The target is a putative flap endonuclease-1-like 5' DNA nuclease from Actinomycetes.

Target sequence: MALPVLTPEQRQAALVKATEARQARAALLARLKAGELTLAQLFDRDDETAKKIKVSQALRALSGIGPTKAAALMERAGVDEKRRVGGLGAQQRRKLVEAITR

Starting minibinder sequence: SEEEKEEILILLFYILIFLFEDGKISKKTLKKLLKKVVKAYENGEDLELIAYKIEDKYANEDQFDFYYEVYKSHPDKTVESVIESIEEILS

Folding the sequences together gives this model.
Amino acid sequence: MALPVLTPEQRQAALVKATEARQARAALLARLKAGELTLAQLFDRDDETAKKIKVSQALRALSGIGPTKAAALMERAGVDEKRRVGGLGAQQRRKLVEAITR
Amino acid sequence: SEEEKEEILILLFYILIFLFEDGKISKKTLKKLLKKVVKAYENGEDLELIAYKIEDKYANEDQFDFYYEVYKSHPDKTVESVIESIEEILS
């Protein structure tokens, strides 16, 4: 079974775009950490960058939320530890946002 | 949506084949995971979550993003062609 053959140029373009996607997600997480973007605002975005952010990383970007607290919040909201923002249901989003604002 | 399920199936195929070619999984593991993916697709299971669990276990974020961009650059792949390829590998 053979994969599609990519020229060196096509492979390099895919690598550049993948790097750009990772950088875009990091920039959104930095804004969240800086308080320039709220968790609710992140969850309301429809762009691919926001949708592919790990929920655990988003929670841990918030002040006072480390790995243990993030995991507990996700467990209470019924959110799998590998879930990305784009895969959250409305109730899960609501539970997480309410938990971090109270 | 059915269109999103089809796109994720094609993405999972690329991920698994690249993992095999990069030596990250054996041929035996490739076949096992392909069977799991096809079964999950047929059963309407959450393929997106399966993809992220495969990423966590066998790859890293950079590798997954690369495979996703490769998939996006090959719009001529169809679910039918992917399933045919899987069946050939499993035969």

All structures and binding effects here are computed predictions, not measurements.

## Mutant 1

The starting binder, the first template, takes glutamine in place of Glu48, tyrosine in place of Lys53 and tyrosine in place of Phe66. Its Glu48 grazes target Arg83 and Gly87, Lys53 pairs with target Asp80, and Phe66 rests on target Arg11, Ala14 and Leu15.

Carrying these mutations, the binder is predicted to bind worse than the template. No reliable pose emerges, and the three effects cannot be separated.

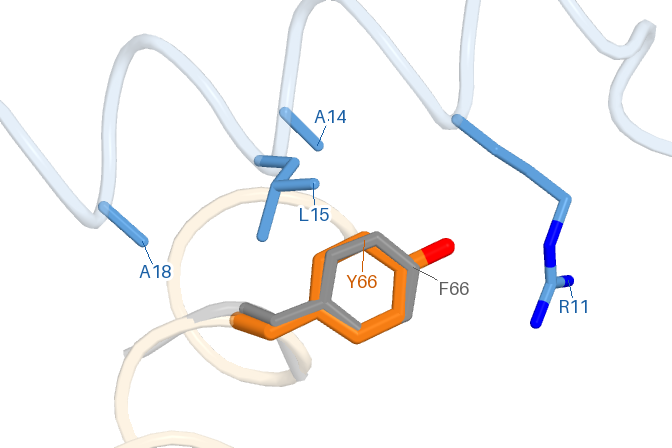
Tyrosine (new, orange) in place of Phe66 (old, gray), with target Arg11, Ala14, Leu15 and Ala18 in blue. Here and below, any dashes link polar atoms that lie close in one sampled model; the text counts only contacts that most of the models share.

## Mutant 2

The binder takes tyrosine in place of Asp46, glutamate in place of Asp65 and arginine in place of Lys77. Asp46 forms a salt bridge with target Arg83, Asp65 bridges to target Arg25 and touches Ala18, and Lys77 has no lasting contact.

Predicted binding verdict: worsened. The pose is uncertain, though losing the charge opposite Arg83 may contribute.

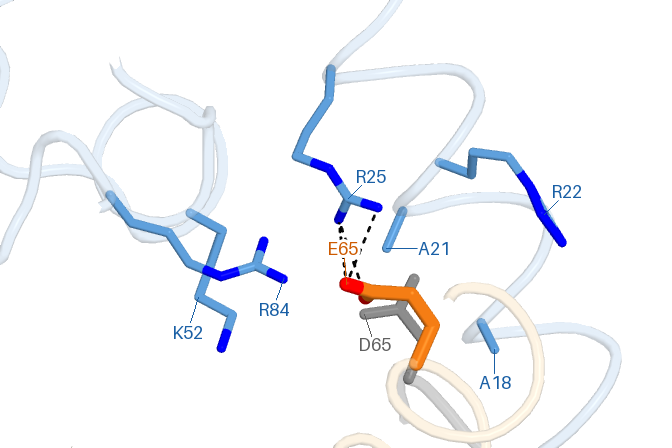
Glutamate in place of Asp65, with target Ala18, Arg22, Arg25 and Lys52.

## Mutant 3

The mutations are leucine in place of Glu61, proline in place of Glu69 and leucine in place of the non-contacting Lys77. Glu61 pairs with target Arg25, while Glu69 lies against target Ala14, Lys17 and Ala18.

This combination weakens predicted affinity and yields no trustworthy pose. Proline could disrupt the binder's helix 4, and leucine cannot keep the Arg25 salt bridge.

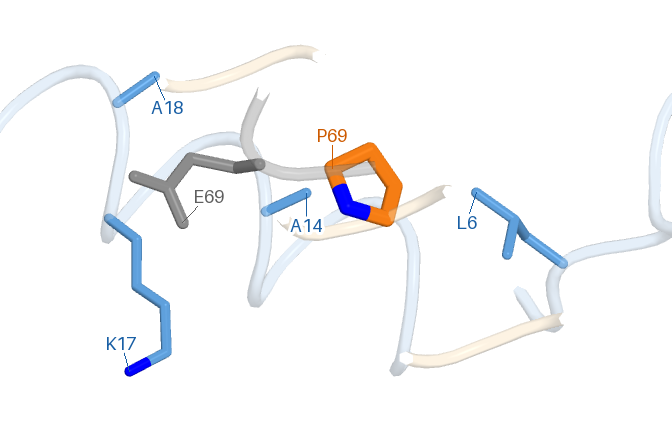
Proline in place of Glu69, overlaid on the template's pose beside target Ala14, Lys17 and Ala18.

## Mutant 4

This mutant has phenylalanine in place of Tyr52, a helix 3 residue that leans on target Arg84.

Binding drops, per model, and the binder cannot be placed with confidence. Only a hydroxyl is removed, so that group may matter beside this charged loop, although the template's contacts do not show how.

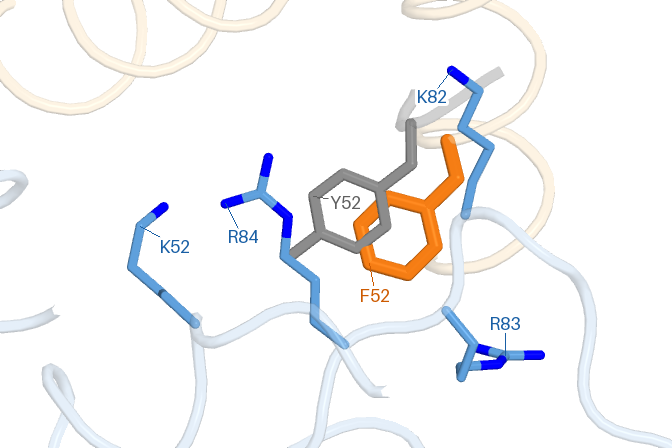
Phenylalanine in place of Tyr52, with target Lys52, Lys82, Arg83 and Arg84.

## Mutant 5

The binder takes arginine in place of Tyr52, aspartate in place of Glu55 and phenylalanine in place of Tyr68. Tyr52 and Glu55 meet target Arg84, by packing and a salt bridge respectively. Tyr68 touches and hydrogen-bonds to target Glu48.

With these mutations, the binder is expected to bind worse than the template. The pose is unresolved. Plausible costs are a positive charge facing a basic loop, a shortened acid and a missing hydroxyl.

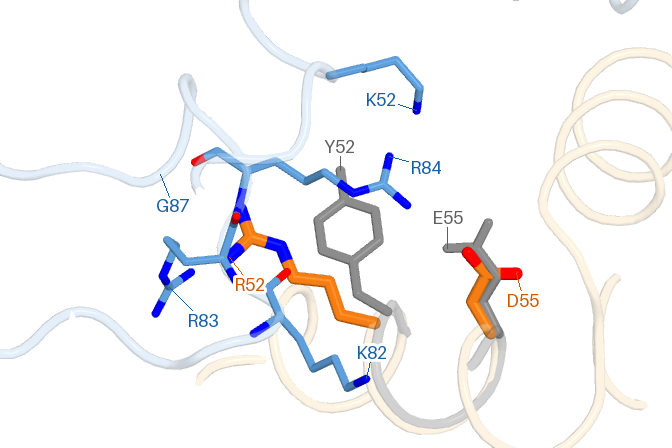
Arginine in place of Tyr52 and aspartate in place of Glu55, overlaid on the template's pose near target Lys82, Arg83 and Arg84.

## Mutant 6

The mutation is serine in place of Ile89, which sits in helix 5 without a persistent target contact.

Computed binding verdict: steady. That fits a position outside the interface, though the mutant's pose is uncertain. The starting design remains the template.

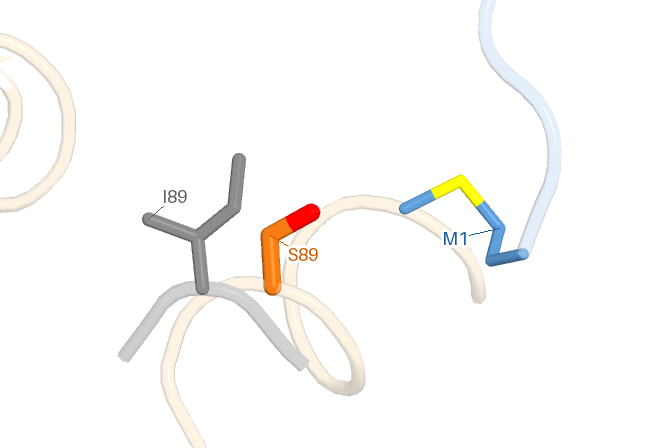
Serine in place of Ile89, with target Met1.

## Mutant 7

Helix 4 receives glutamate in place of Asp62, which forms a salt bridge with target Arg22.

The mutation greatly improves predicted affinity, and this mutant becomes the template. Glu62 only brushes Arg22, while binder Ser85 gains contact with target Ala2. These contacts do not explain so large a gain. The longer side chain may let the binder settle differently, and glutamate generally suits a helix better than aspartate.

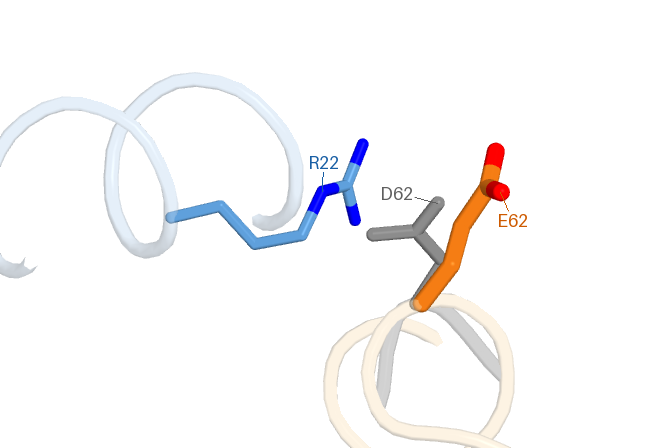
Glutamate in place of Asp62, with target Arg22.

## Mutant 8

The binder takes tyrosine in place of Lys53, leucine in place of Phe66 and methionine in place of Val70. Lys53 pairs with target Asp80, Phe66 covers target Arg11, Ala14 and Leu15, and Val70 touches target Leu6.

Binding rises, per model, and all three mutations are carried forward. Tyr53 hydrogen-bonds to Asp80 and lies against it and target Lys82. Leu66 keeps Ala14 and Leu15, while Met70 spans Leu6 and Arg11. New salt bridges join binder Asp22 to target Arg11 and binder Asp65 to target Arg22. A smaller residue at 66 and a longer one at 70 may fit this largely nonpolar patch better, but the gain belongs to the set.

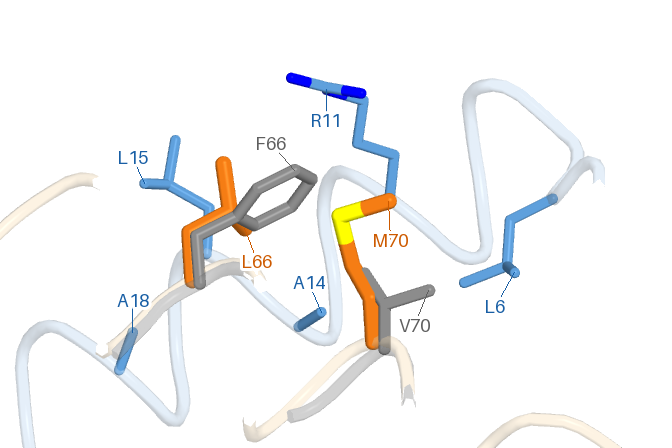
Leucine in place of Phe66 and methionine in place of Val70, with target Leu6, Arg11, Ala14 and Leu15.

## Mutant 9

Glutamate in place of Asp65 now appears alone. The aspartate touches target Ala18 and bridges to both Arg22 and Arg25.

Carrying it, the binder is predicted to bind worse than the template. Glu65 keeps Ala18 and Arg25 and reaches target Ala21 and Lys52, but gives up Arg22. Binder Tyr68 loses its packing on target Lys52, and binder Ser85 its hydrogen bond to target Ala2. The shorter acid seems better placed between the arginines.

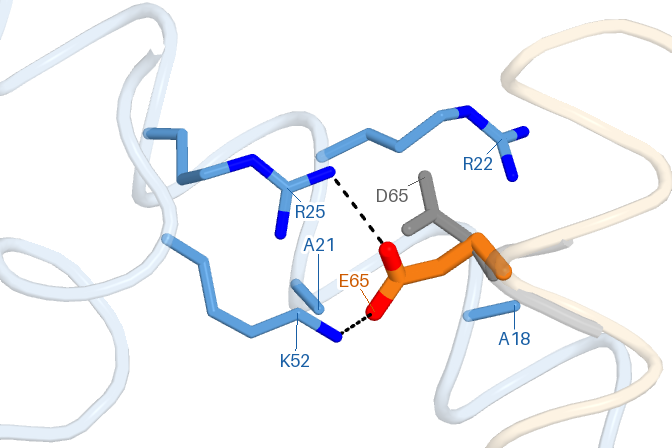
Glutamate in place of Asp65, with target Ala18, Ala21, Arg22, Arg25 and Lys52.

## Mutant 10

This mutant has aspartate in place of Ser81, a helix 5 residue with no regular target partner.

Modelled binding verdict: steady, so the template stays. Asp81 meets target Met1 and binder Phe18 meets target Leu6, while binder Ser85 loses its bond to the target Ala2 backbone. These small exchanges may cancel out.

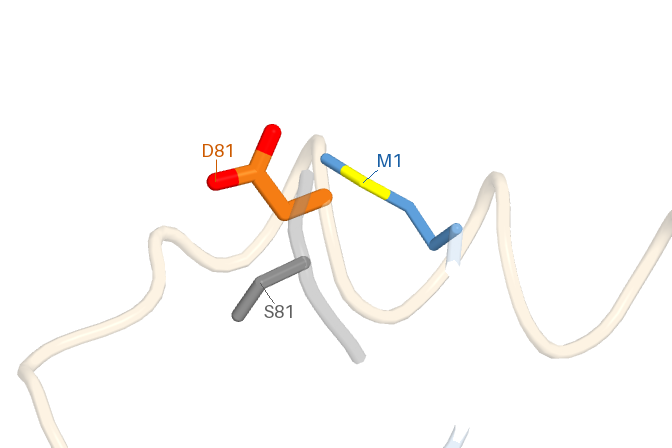
Aspartate in place of Ser81, with target Met1 and the old binder overlaid on the new pose.

## Mutant 11

The mutation is phenylalanine in place of Glu61, the helix 4 acid paired with target Arg25.

It sharply weakens predicted affinity. Phe61 makes only glancing contact with target Arg22, and binder Ser85 loses its hydrogen bond to target Ala2. An uncharged ring probably cannot substitute for an acid beside these arginines, which also fits the leucine in mutant 3.

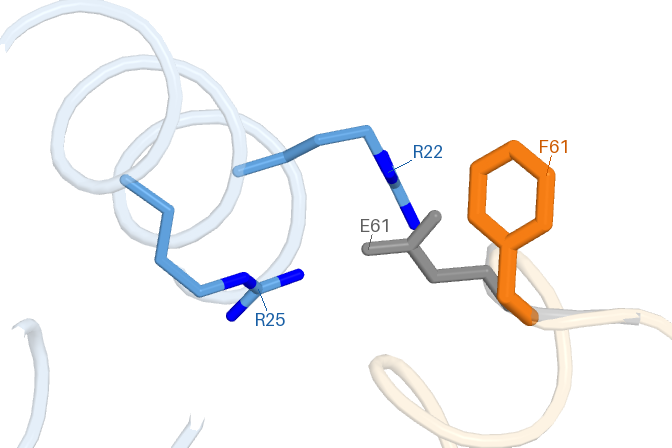
Phenylalanine in place of Glu61, with target Arg22 and Arg25.

## Mutant 12

The binder takes alanine in place of Ser85, which touches target Leu3 and hydrogen-bonds to the backbone of Ala2.

Binding holds steady, per model, and the template is unchanged. Ala85 keeps the Leu3 contact without the hydrogen bond. That bond therefore seems dispensable, and its loss is unlikely to explain mutants 9 and 11.

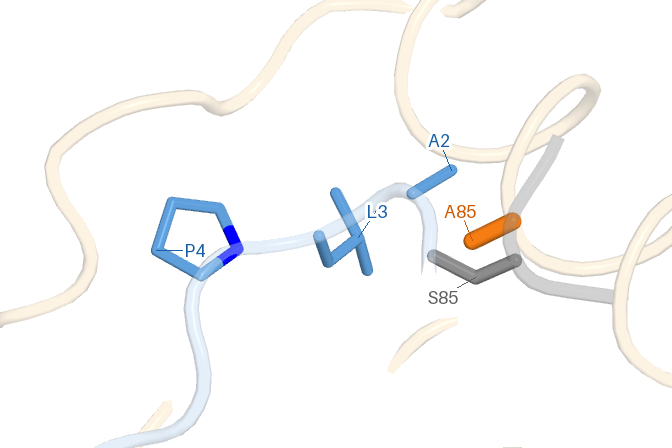
Alanine in place of Ser85, with target Ala2, Leu3 and Pro4.

## Mutant 13

The mutations are phenylalanine in place of Tyr14, arginine in place of Glu61 and asparagine in place of Tyr68. Tyr14 rests on target Pro4, and Glu61 pairs with target Arg25. Tyr68 lies against target Glu48 and Lys52, hydrogen-bonding to the former.

So altered, the binder is predicted to bind far worse than the template, with no dependable pose. Repulsion between Arg61 and the target's arginines is plausible, but the other mutations may share the cost.

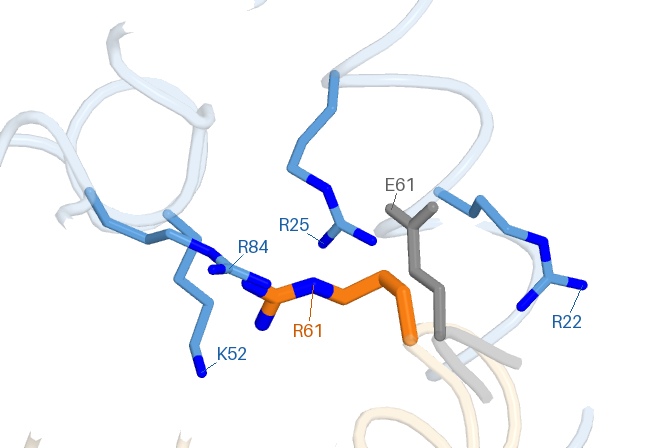
Arginine in place of Glu61, overlaid on the template's pose near target Arg22 and Arg25.

## Mutant 14

The binder takes leucine in place of Asp56, leucine in place of Asp65 and asparagine in place of Ser85. Asp56 pairs with target Lys82, Asp65 with target Arg22 and Arg25, and Ser85 contacts target Ala2 and Leu3.

Predicted binding verdict: much worsened. The pose is unreliable. Stripping acids from two basic patches is a likely cause, though no mutation is isolated.

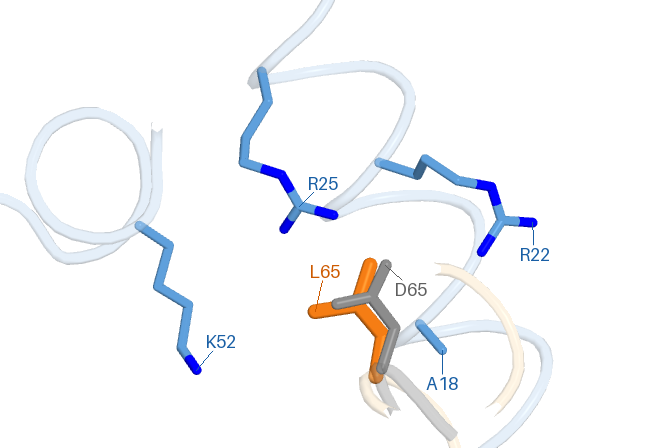
Leucine in place of Asp65, overlaid on the template's pose beside target Ala18, Arg22 and Arg25.

## Mutant 15

This mutant has arginine in place of Tyr53, which hydrogen-bonds to target Asp80 and sits against Asp80 and Lys82.

The mutation leaves predicted affinity about as it is, so tyrosine stays. Arg53 forms a salt bridge with Asp80, apparently making up for the lost hydrogen bond and ring packing.

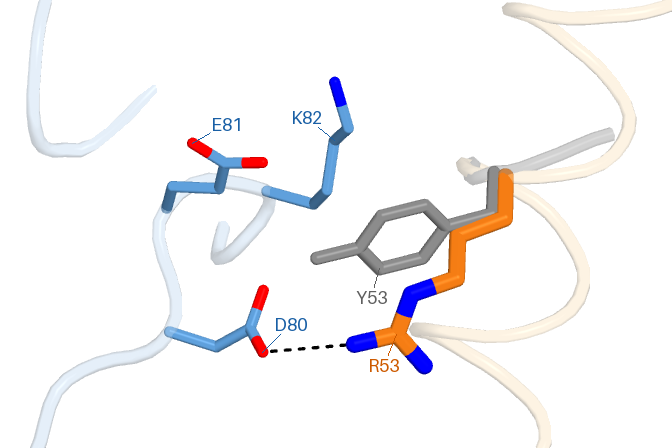
Arginine in place of Tyr53, with target Asp80, Glu81 and Lys82.

## Mutant 16

Helix 1 receives leucine in place of Tyr14, whose ring rests on target Pro4.

Binding rises, per model, making this the template. Leu14 contacts target Leu3 instead, as binder Ser81 and Val82 now do too. The smaller side chain may let Leu3 nestle between helices 1 and 5. The gain comes despite binder Glu69 nearing the like-charged target Glu48, binder Asp65 leaving target Ala18, and binder Ser85 losing its bond to target Ala2.

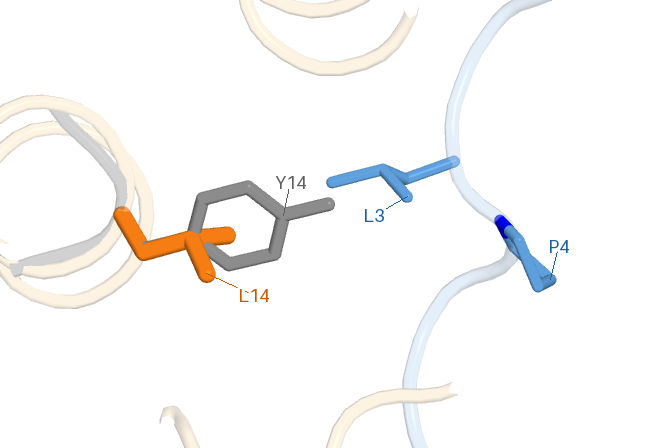
Leucine in place of Tyr14, with target Leu3 and Pro4.

## Mutant 17

The mutation is glutamate in place of Tyr52, which now lies against target Lys82 and Arg84.

Carrying it, the binder is predicted to bind far worse than the template. The pose shifts. Glu52 touches Lys82 and bridges to target Arg83, but also approaches the negative target Asp80. Binder Tyr53 loses Asp80, and binder Leu49 loses Arg83. Since phenylalanine also fares poorly, this site probably needs tyrosine's particular shape and polarity more than a complementary charge.

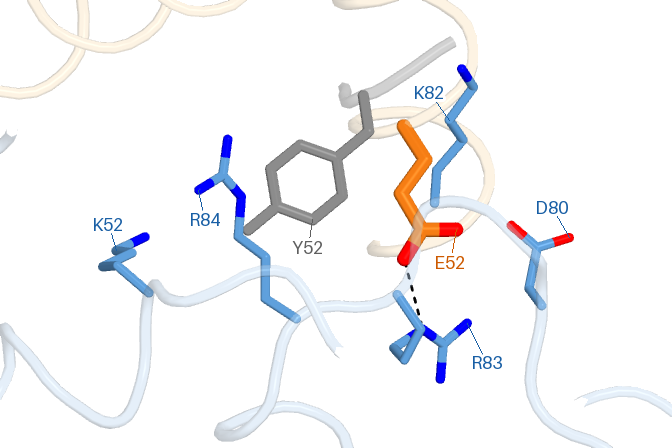
Glutamate in place of Tyr52, with target Asp80, Lys82, Arg83 and Arg84.

## Mutant 18

The binder takes phenylalanine in place of Leu66, phenylalanine in place of Ser73 and alanine in place of Ser85. Leu66 touches target Ala14 and Leu15, Ser73 has no stable contact, and Ser85 hydrogen-bonds to the backbone of target Leu3.

Computed binding verdict: worsened. Phe66 adds target Arg11, Phe73 reaches target Ala13 and Ala14, and Ala85 touches Leu3. However, binder Ser81 loses Leu3, and binder Glu84 loses a hydrogen bond to the target Ala2 backbone. Ala85 was tolerated on an earlier template, so crowding by the rings is a reasonable but unproven explanation.

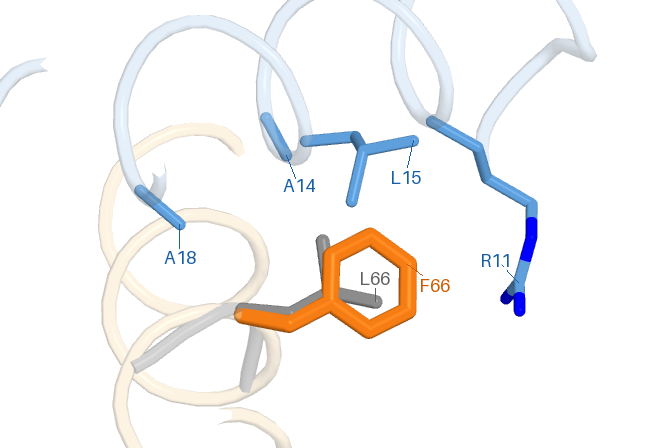
Phenylalanine in place of Leu66, with target Arg11, Ala14, Leu15 and Ala18.

## The resulting design

Mutant 16 is the best overall, with a confidently modelled interface and far better predicted binding than the start. It carries Leu14, Tyr53, Glu62, Leu66 and Met70.

Final sequence: SEEEKEEILILLFLILIFLFEDGKISKKTLKKLLKKVVKAYENGEDLELIAYYIEDKYANEEQFDLYYEMYKSHPDKTVESVIESIEEILS

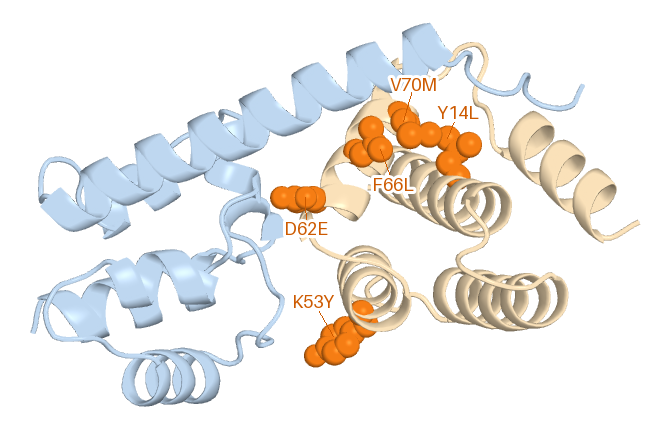
The final complex, with the target pale blue, the binder pale orange and side chains that differ from the start as orange spheres.

Opposite target Arg22 and Arg25, the predictions favor acids of specific length: glutamate at binder position 62 and aspartate at 65. They also favor keeping Glu61, although it shows no steady contact in the final model.

Along the target's Asp80 to Arg84 loop, they favor tyrosine at binder position 52 and tyrosine or arginine at 53. Binder Asp46, Glu55 and Asp56 pair with the loop's basic residues, and binder Tyr68 and Lys72 engage target Glu48, though none of these five is tested alone.

For the target's N-terminal stretch and the adjoining helix, the predictions favor aliphatic side chains: binder Leu14 against target Leu3 and, as part of a set, binder Leu66 and Met70 against target Leu6, Arg11, Ala14 and Leu15. Binder positions 81 and 85 tolerate the small single changes tried.

They disfavor removing acids that face the target's basic residues, replacing binder Tyr52 and, less certainly, adding proline or bulky rings to helix 4. A new salt bridge or extra packing is no assurance of better predicted binding when it displaces existing contacts.